The target was the N-terminal domain of a MaoC-like dehydratase domain-containing protein from Chloroflexota. The site was a largely hydrophobic helical surface, bordered by a strand and several loops, and the binder was a nanobody, numbered here sequentially along its chain.

Target sequence: MNVLDAEIGQNYGPYELKFEDKNINDYINCVTFPENKEIYNEYLPPFLVIALALSNLIEEIQLFNIGLEAVHSGQEVTWNREIYSNEIIYAKGKLSSKKSIKKSLFLVFLVEYTDKKDEIVGSSVSKIILNEK

Starting nanobody: QVQLVQSGGGLVQAGGSLRLSCAASVRLSSIFAMGWYRQAPGKQRELVADIASSGNTYYADSGKGRFTISRDNAKNTVYLQMNRLKPEDTAVYYCHAIDFFNPKRGAWGQGTQVTVSS

A model of the two together, with the target as the first chain:
């Protein structure tokens, strides 16, 4: 079922989010410090977390299969704490608004992020406009 | 498949300023977010600043108040303005882009050396 059939309140996920960037790590970190036993934890970039959640959502709603052009028109986020790069985060999405104006579809998605203990670590609002190509 | 070409950087005295540029091979509107990471000798790569396609920004503590990230859609370019530079800011700076449609892999620029002398 794609987003054209979805109703306001439709739930998506939960999605398991992991950060892995082999291009960052393969050359500089692994080669430069082979003897380093200390684990270095970076905070996960906040916009990357949102992008990963949206990627899962876009696949589930089959956005690329409906022949429309997507525009990212708005982004809000609240983080209750920083997220470590070695952490696993779960994202649960909801279609909170769906408006059709002429040949454009205006979508608002709310996403709630939880940790492995099911504690809320943040939320985001993503606004997407679908236009005819 | 996004390609990023960086420019700017170089040697500057402490207290000075530099502006880094990162030009994208595609329109910035098709990129979810762009940002800057840096890696100092003997250290892991760390986030410096990000800017989303919507214009929202995020700054790591190390440069907060001194660094400003901005975008110019007409030039497909993101800028990092670095003011009041310190020797601790010495690093290779990497531009990074998050694709709207394939965010699992970043696109990275080639790296730009910034050296701050005391």

However plausible they look, all the structures and binding effects below were computed, not measured.

## Candidate 1: Y58R

The binder's Tyr58, in CDR2, lay against target Pro46 and Phe47. With Y58R, predicted binding was weaker than for the starting design, which remained the working design. No reliable binding mode emerged. A flexible, charged arginine probably made a poor substitute for a flat ring against those nonpolar neighbors.

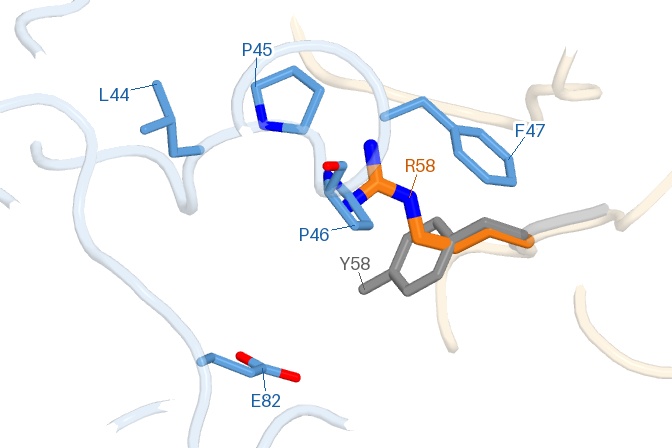
Y58R overlaid on the earlier pose near target Pro46 and Phe47, with the old side chain gray, the new one orange and target residues blue. Here and below, any dashes link polar atoms that lie close in one sampled model; the description keeps to bonds found in a majority of the models.

## Candidate 2: F32Y

Phe32, in the binder's CDR1, nestled among target Phe47, Ile50, Ala51, Leu54 and His72. When F32Y was applied, modelled binding weakened, and the model could not place the nanobody with confidence. Tyrosine adds only a hydroxyl, so this pocket may have lacked room or a hydrogen-bond partner for it.

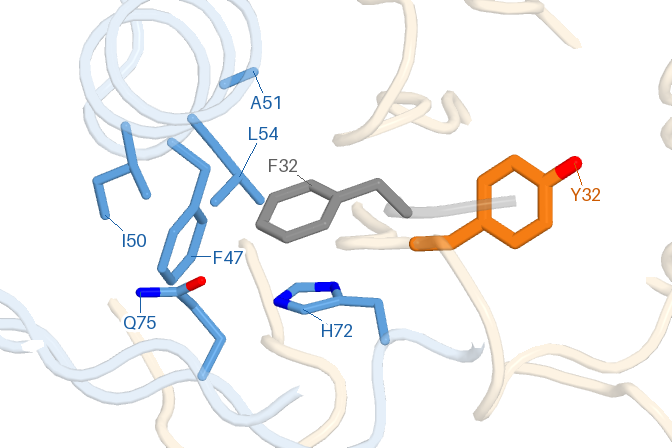
F32Y among target Phe47, Ile50, Ala51, Leu54 and His72.

## Candidate 3: A52R, F101M, G106R

Binder Ala52 (CDR2) touched target Phe47, binder Phe101 (CDR3) touched target Phe64, and binder Gly106 (CDR3) had no consistent partner. The three substitutions together were a predicted regression from the working design. The complex was too uncertain to read. Arginine may have crowded the space alanine occupied, but no substitution was isolated.

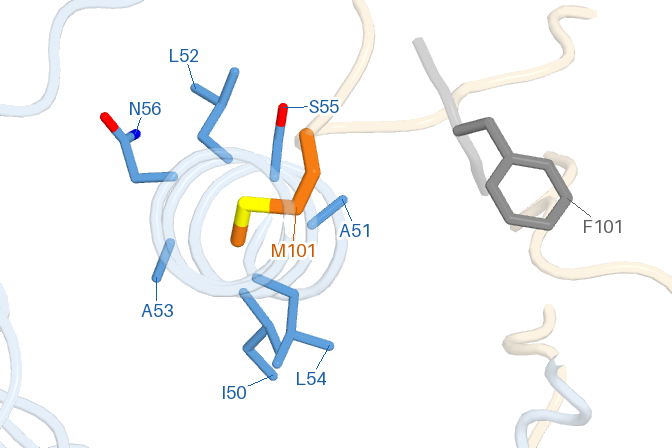
F101M overlaid on the earlier pose near target residues Ile50 through Asn56.

## Candidate 4: S54G, F101L, K104L

Binder Ser54 (CDR2) met target Gly74, while in CDR3, Phe101 met target Phe64 and Lys104 met target Leu52. This set strengthened predicted binding and became the working design.

Binder Leu104 reached target Ile24 as well as Leu52. Binder Leu101 kept the Phe64 contact and made a backbone hydrogen bond to target Ser55, while Gly54 only grazed target Ser73 and Gly74. Binder Ala52 and Ser53 also gained packing against target Gln75 and His72, respectively. Leucine plausibly suited the greasy surroundings better than lysine, although the credit belonged to the whole set.

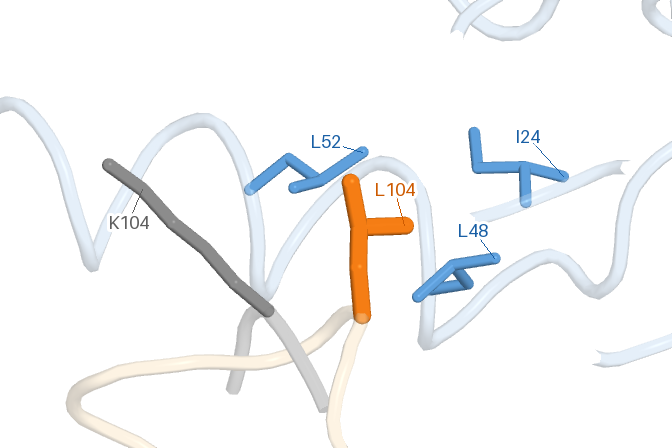
K104L beside target Ile24, Leu48 and Leu52.

## Candidate 5: R27K, F32H, N56K

In CDR1, binder Arg27 formed a salt bridge with target Glu69, and Phe32 filled its pocket, now also touching target Gln75. Binder Asn56 (CDR2) rested on target Phe47. This variant's computed binding was far weaker than the working design's, with no trustworthy pose. A polar histidine in the hydrophobic pocket was a reasonable suspect, though either lysine could have contributed.

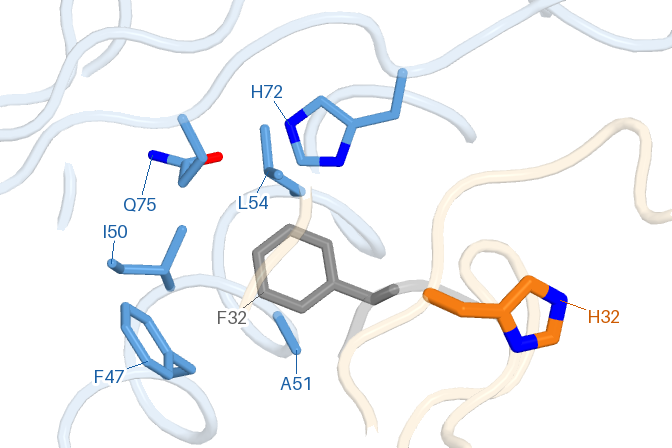
F32H among target Phe47, Ile50, Ala51, Leu54, His72 and Gln75.

## Candidate 6: N56M

Here binder Asn56, the neighbor of target Phe47, was changed alone. With N56M applied, predicted binding strengthened, and the substitution was carried forward.

Met56 kept the Phe47 contact and extended to target Gln75, Glu76 and Val77. Its long, flexible, nonpolar side chain apparently spanned the gap between ring and strand. Elsewhere, binder Leu47 shifted from target Pro45 to Pro46, binder Tyr94 reached target Thr32, and binder Phe100 gained a backbone hydrogen bond to target Ser55. Binder Ala52 lost target Gln75.

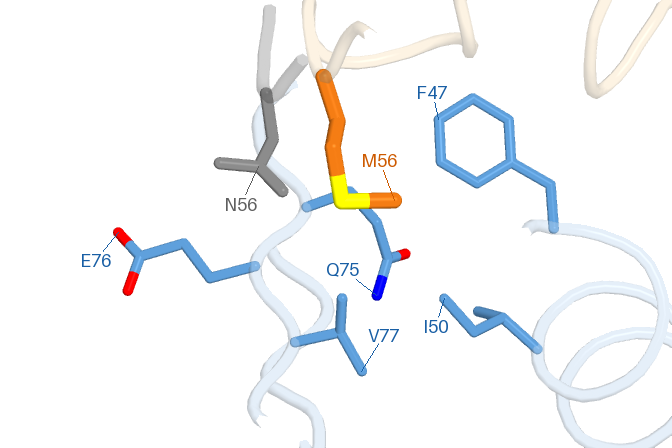
N56M with target Phe47, Gln75, Glu76 and Val77.

## Candidate 7: D50E, L104R

Binder Asp50 (CDR2) adjoined target Phe47, and binder Leu104 now sat against target Asn23, Leu48 and Leu52. The pair was a predicted step back from the working design.

Glu50 still touched target Phe47. Arg104 kept target Leu52 and hydrogen-bonded to the backbone of target Lys18, but gave up Asn23 and Leu48. The binder also lost its Tyr94 contact and the hydrogen bonds from Phe100 and Trp108. The new polar contact probably did not repay these losses, though either substitution could have been responsible.

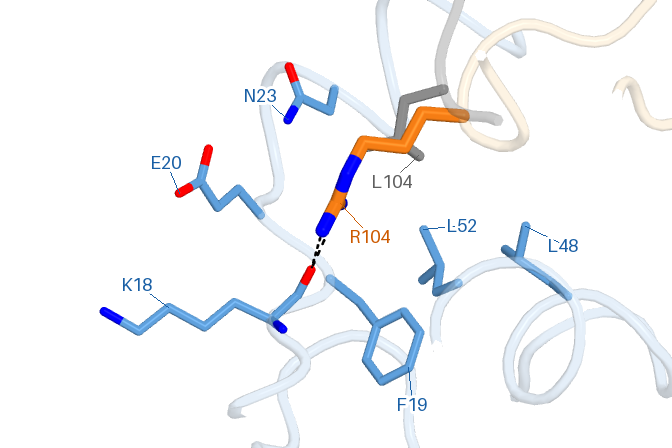
L104R near target Lys18, Asn23, Leu48 and Leu52.

## Candidate 8: F32Y, A33L, P103L

Binder Phe32 occupied its pocket, with Ala33 next to it against target Phe47. Binder Pro103 (CDR3) lay along target Ala51, Leu52 and Ser55. These substitutions greatly weakened predicted binding and left the nanobody's position unresolved. F32Y had already been unfavorable alone, and the leucines may have added crowding or loosened CDR3.

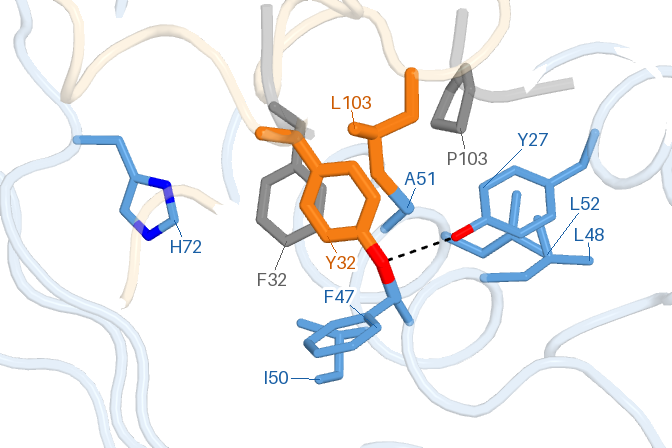
F32Y and P103L near target Phe47, Ile50, Ala51, Leu52 and His72.

## Candidate 9: D99L, R105Y

Neither Asp99 nor Arg105, both in the binder's CDR3, touched the target consistently. The doubly substituted variant was predicted to bind more strongly and became the working design. The new side chains had no stable partners either, and binder Tyr94 lost target Thr32, so the contacts did not explain the gain. An effect on loop shape was one possibility.

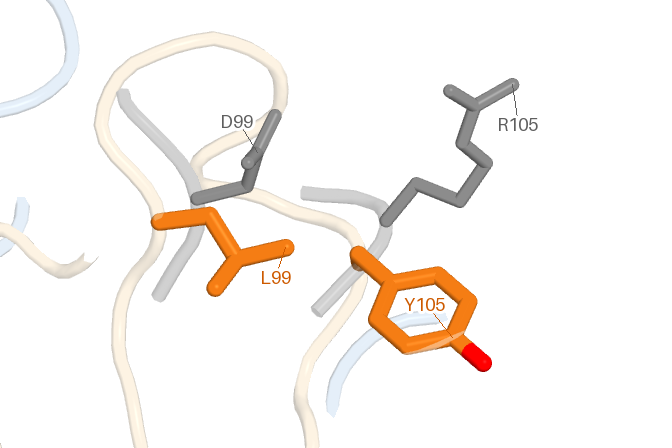
D99L and R105Y, with no target residue close enough to draw.

## Candidate 10: G54S, M56S, L104S

Binder Gly54 skimmed the target strand from His72 to Gln75, and Met56 linked target Phe47 to that strand. Binder Leu104 contacted target Phe19, Asn23, Leu48 and Leu52. When all three became serine, modelled binding weakened sharply.

Ser54 met target His72, Ser73 and Gly74, and Ser56 hydrogen-bonded to the backbone of target Gln75, but Ser104 had no lasting contact. Stripping away the methionine and leucine surfaces likely outweighed those small gains.

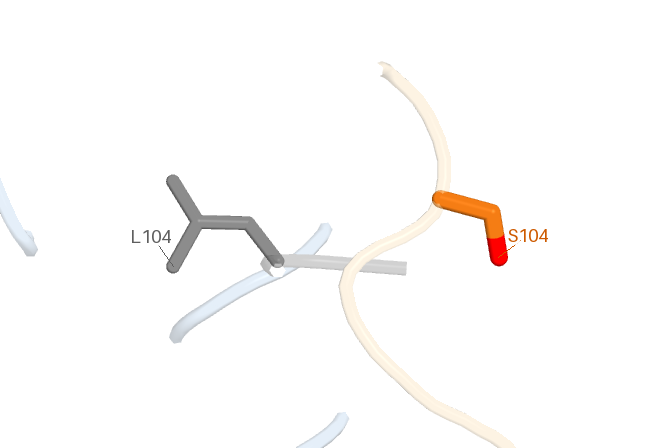
L104S with the old binder overlaid on the new pose and no target residue close enough to draw.

## Candidate 11: D50H

Binder Asp50 sat against target Phe47. D50H alone was a large predicted regression from the working design. The nanobody adopted a different pose, with His50 hydrogen-bonding to the backbone of target Cys30 and touching Val31. The ring may have been too bulky for the original arrangement, or the lost charge may have mattered.

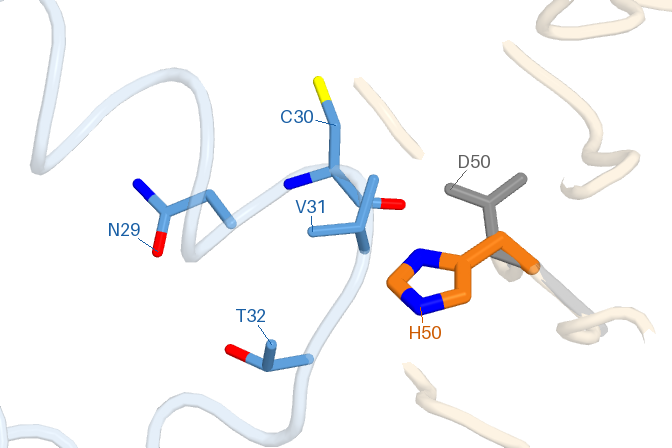
D50H near target Cys30 and Val31, with the old binder overlaid on the new pose.

## Candidate 12: F32A, G54H, L104M

Binder Phe32 filled its pocket, Gly54 brushed the target strand, and Leu104 covered the patch around target Leu48 and Leu52. The combination weakened predicted binding severely and gave no dependable complex. Alanine would have left the pocket largely empty and histidine might have crowded the strand, but their effects could not be separated from methionine's.

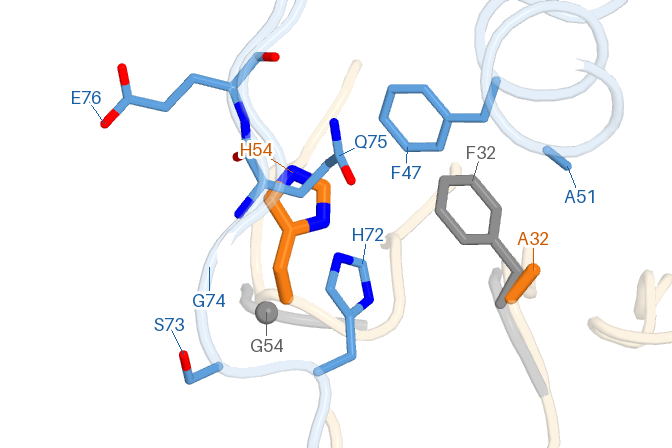
F32A and G54H overlaid on the earlier pose near target Phe47, Ala51 and His72 through Glu76.

## Candidate 13: F100I

Binder Phe100 (CDR3) leaned on target Leu54 and His72 and made a backbone hydrogen bond to Ser55. The F100I variant's predicted binding was weaker than the working design's. Ile100 made only glancing contact with target Ser55 and Ile58. Hydrophobicity alone seemed insufficient, probably because the shorter, branched side chain lacked the ring's reach.

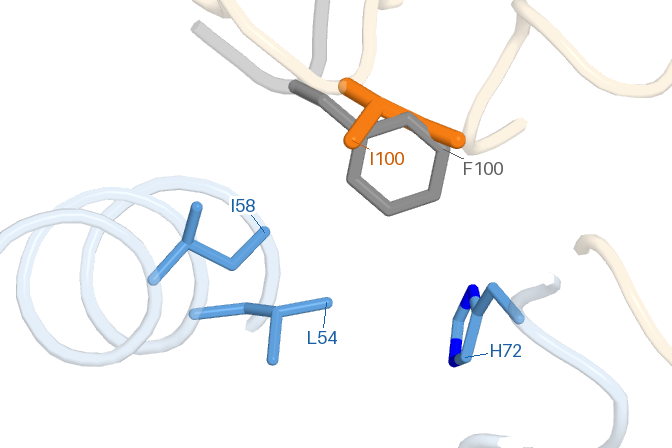
F100I near target Leu54, Ile58 and His72.

## Candidate 14: L101R

Binder Leu101 rested against target Phe64. When L101R was applied, predicted binding stayed about the same, and the working design kept leucine. Arg101 also touched target Phe64, perhaps using its aliphatic stem while its charge stayed in solvent.

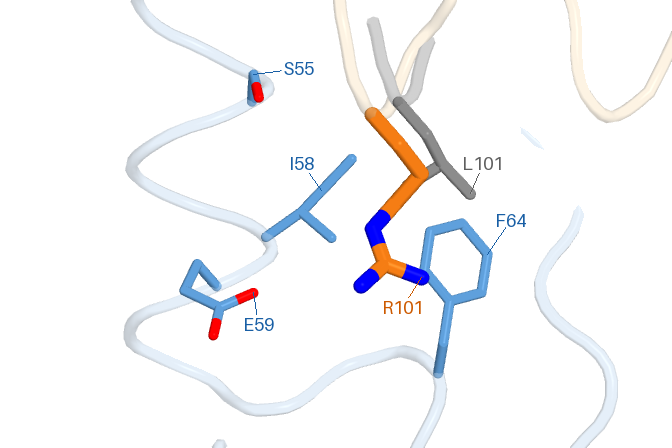
L101R near target Ser55, Ile58, Glu59 and Phe64.

## Candidate 15: I51V, Y58F, I98W

In the binder's CDR2, Ile51 only brushed target Phe47, while Tyr58 lay against target Pro46 and Phe47. Binder Ile98 (CDR3) touched target Phe47 and Leu48. Together, the substitutions were a large predicted regression, and no convincing pose was found. Tryptophan was the biggest change and may have overfilled the space, though the two subtler substitutions were never tested alone.

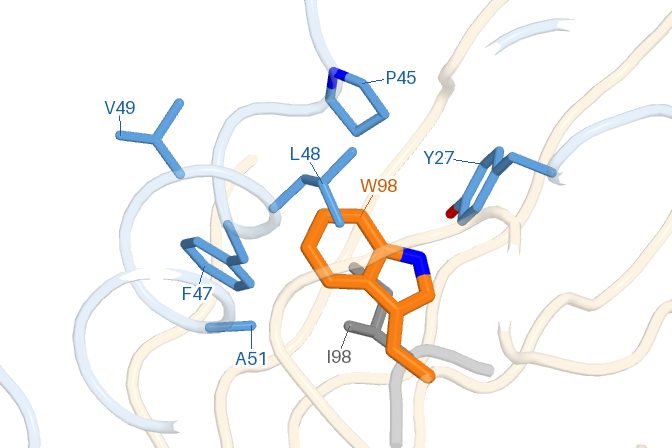
I98W overlaid on the earlier pose near target Tyr27, Pro45, Phe47 and Leu48.

## What this target wants from a binder

The best design was candidate 9, carrying S54G, N56M, D99L, F101L, K104L and R105Y. Its predicted binding was far better than the starting design's, although the modelled interface was only moderately confident.

Final nanobody: QVQLVQSGGGLVQAGGSLRLSCAASVRLSSIFAMGWYRQAPGKQRELVADIASGGMTYYADSGKGRFTISRDNAKNTVYLQMNRLKPEDTAVYYCHAILFLNPLYGAWGQGTQVTVSS

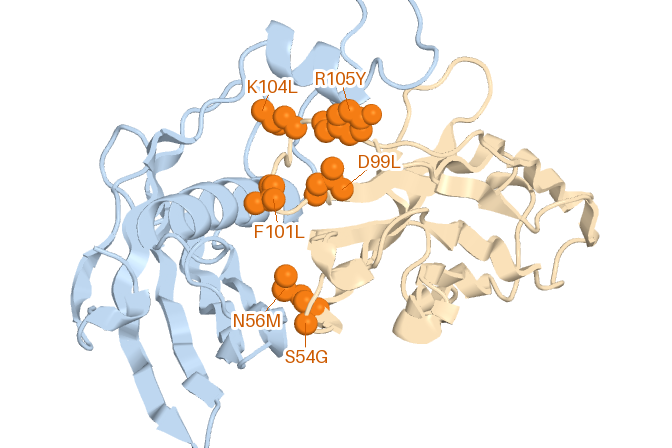
The final complex, with the target pale blue, the binder pale orange and side chains that differ from the start as orange spheres.

The predictions favored close, mostly nonpolar packing around target Phe47, which binder Phe32, Ala33, Asp50, Ala52, Met56, Tyr58 and Ile98 surrounded. Single substitutions supported phenylalanine at binder positions 32 and 100, tyrosine at 58, aspartate over histidine at 50, and methionine at 56 to reach the target strand.

Evidence from grouped substitutions was less direct. It pointed to leucine at binder position 104 against target Leu48 and Leu52, small side chains at 33, 52 and 54, and keeping Ile98 and Pro103. Binder position 101 tolerated leucine or arginine, and Leu99 with Tyr105 helped for reasons the contacts did not reveal.

The modelled outcomes argued against polar groups in the pocket holding binder Phe32, extra bulk close against target Phe47, and trading broad hydrophobic contact for an isolated hydrogen bond.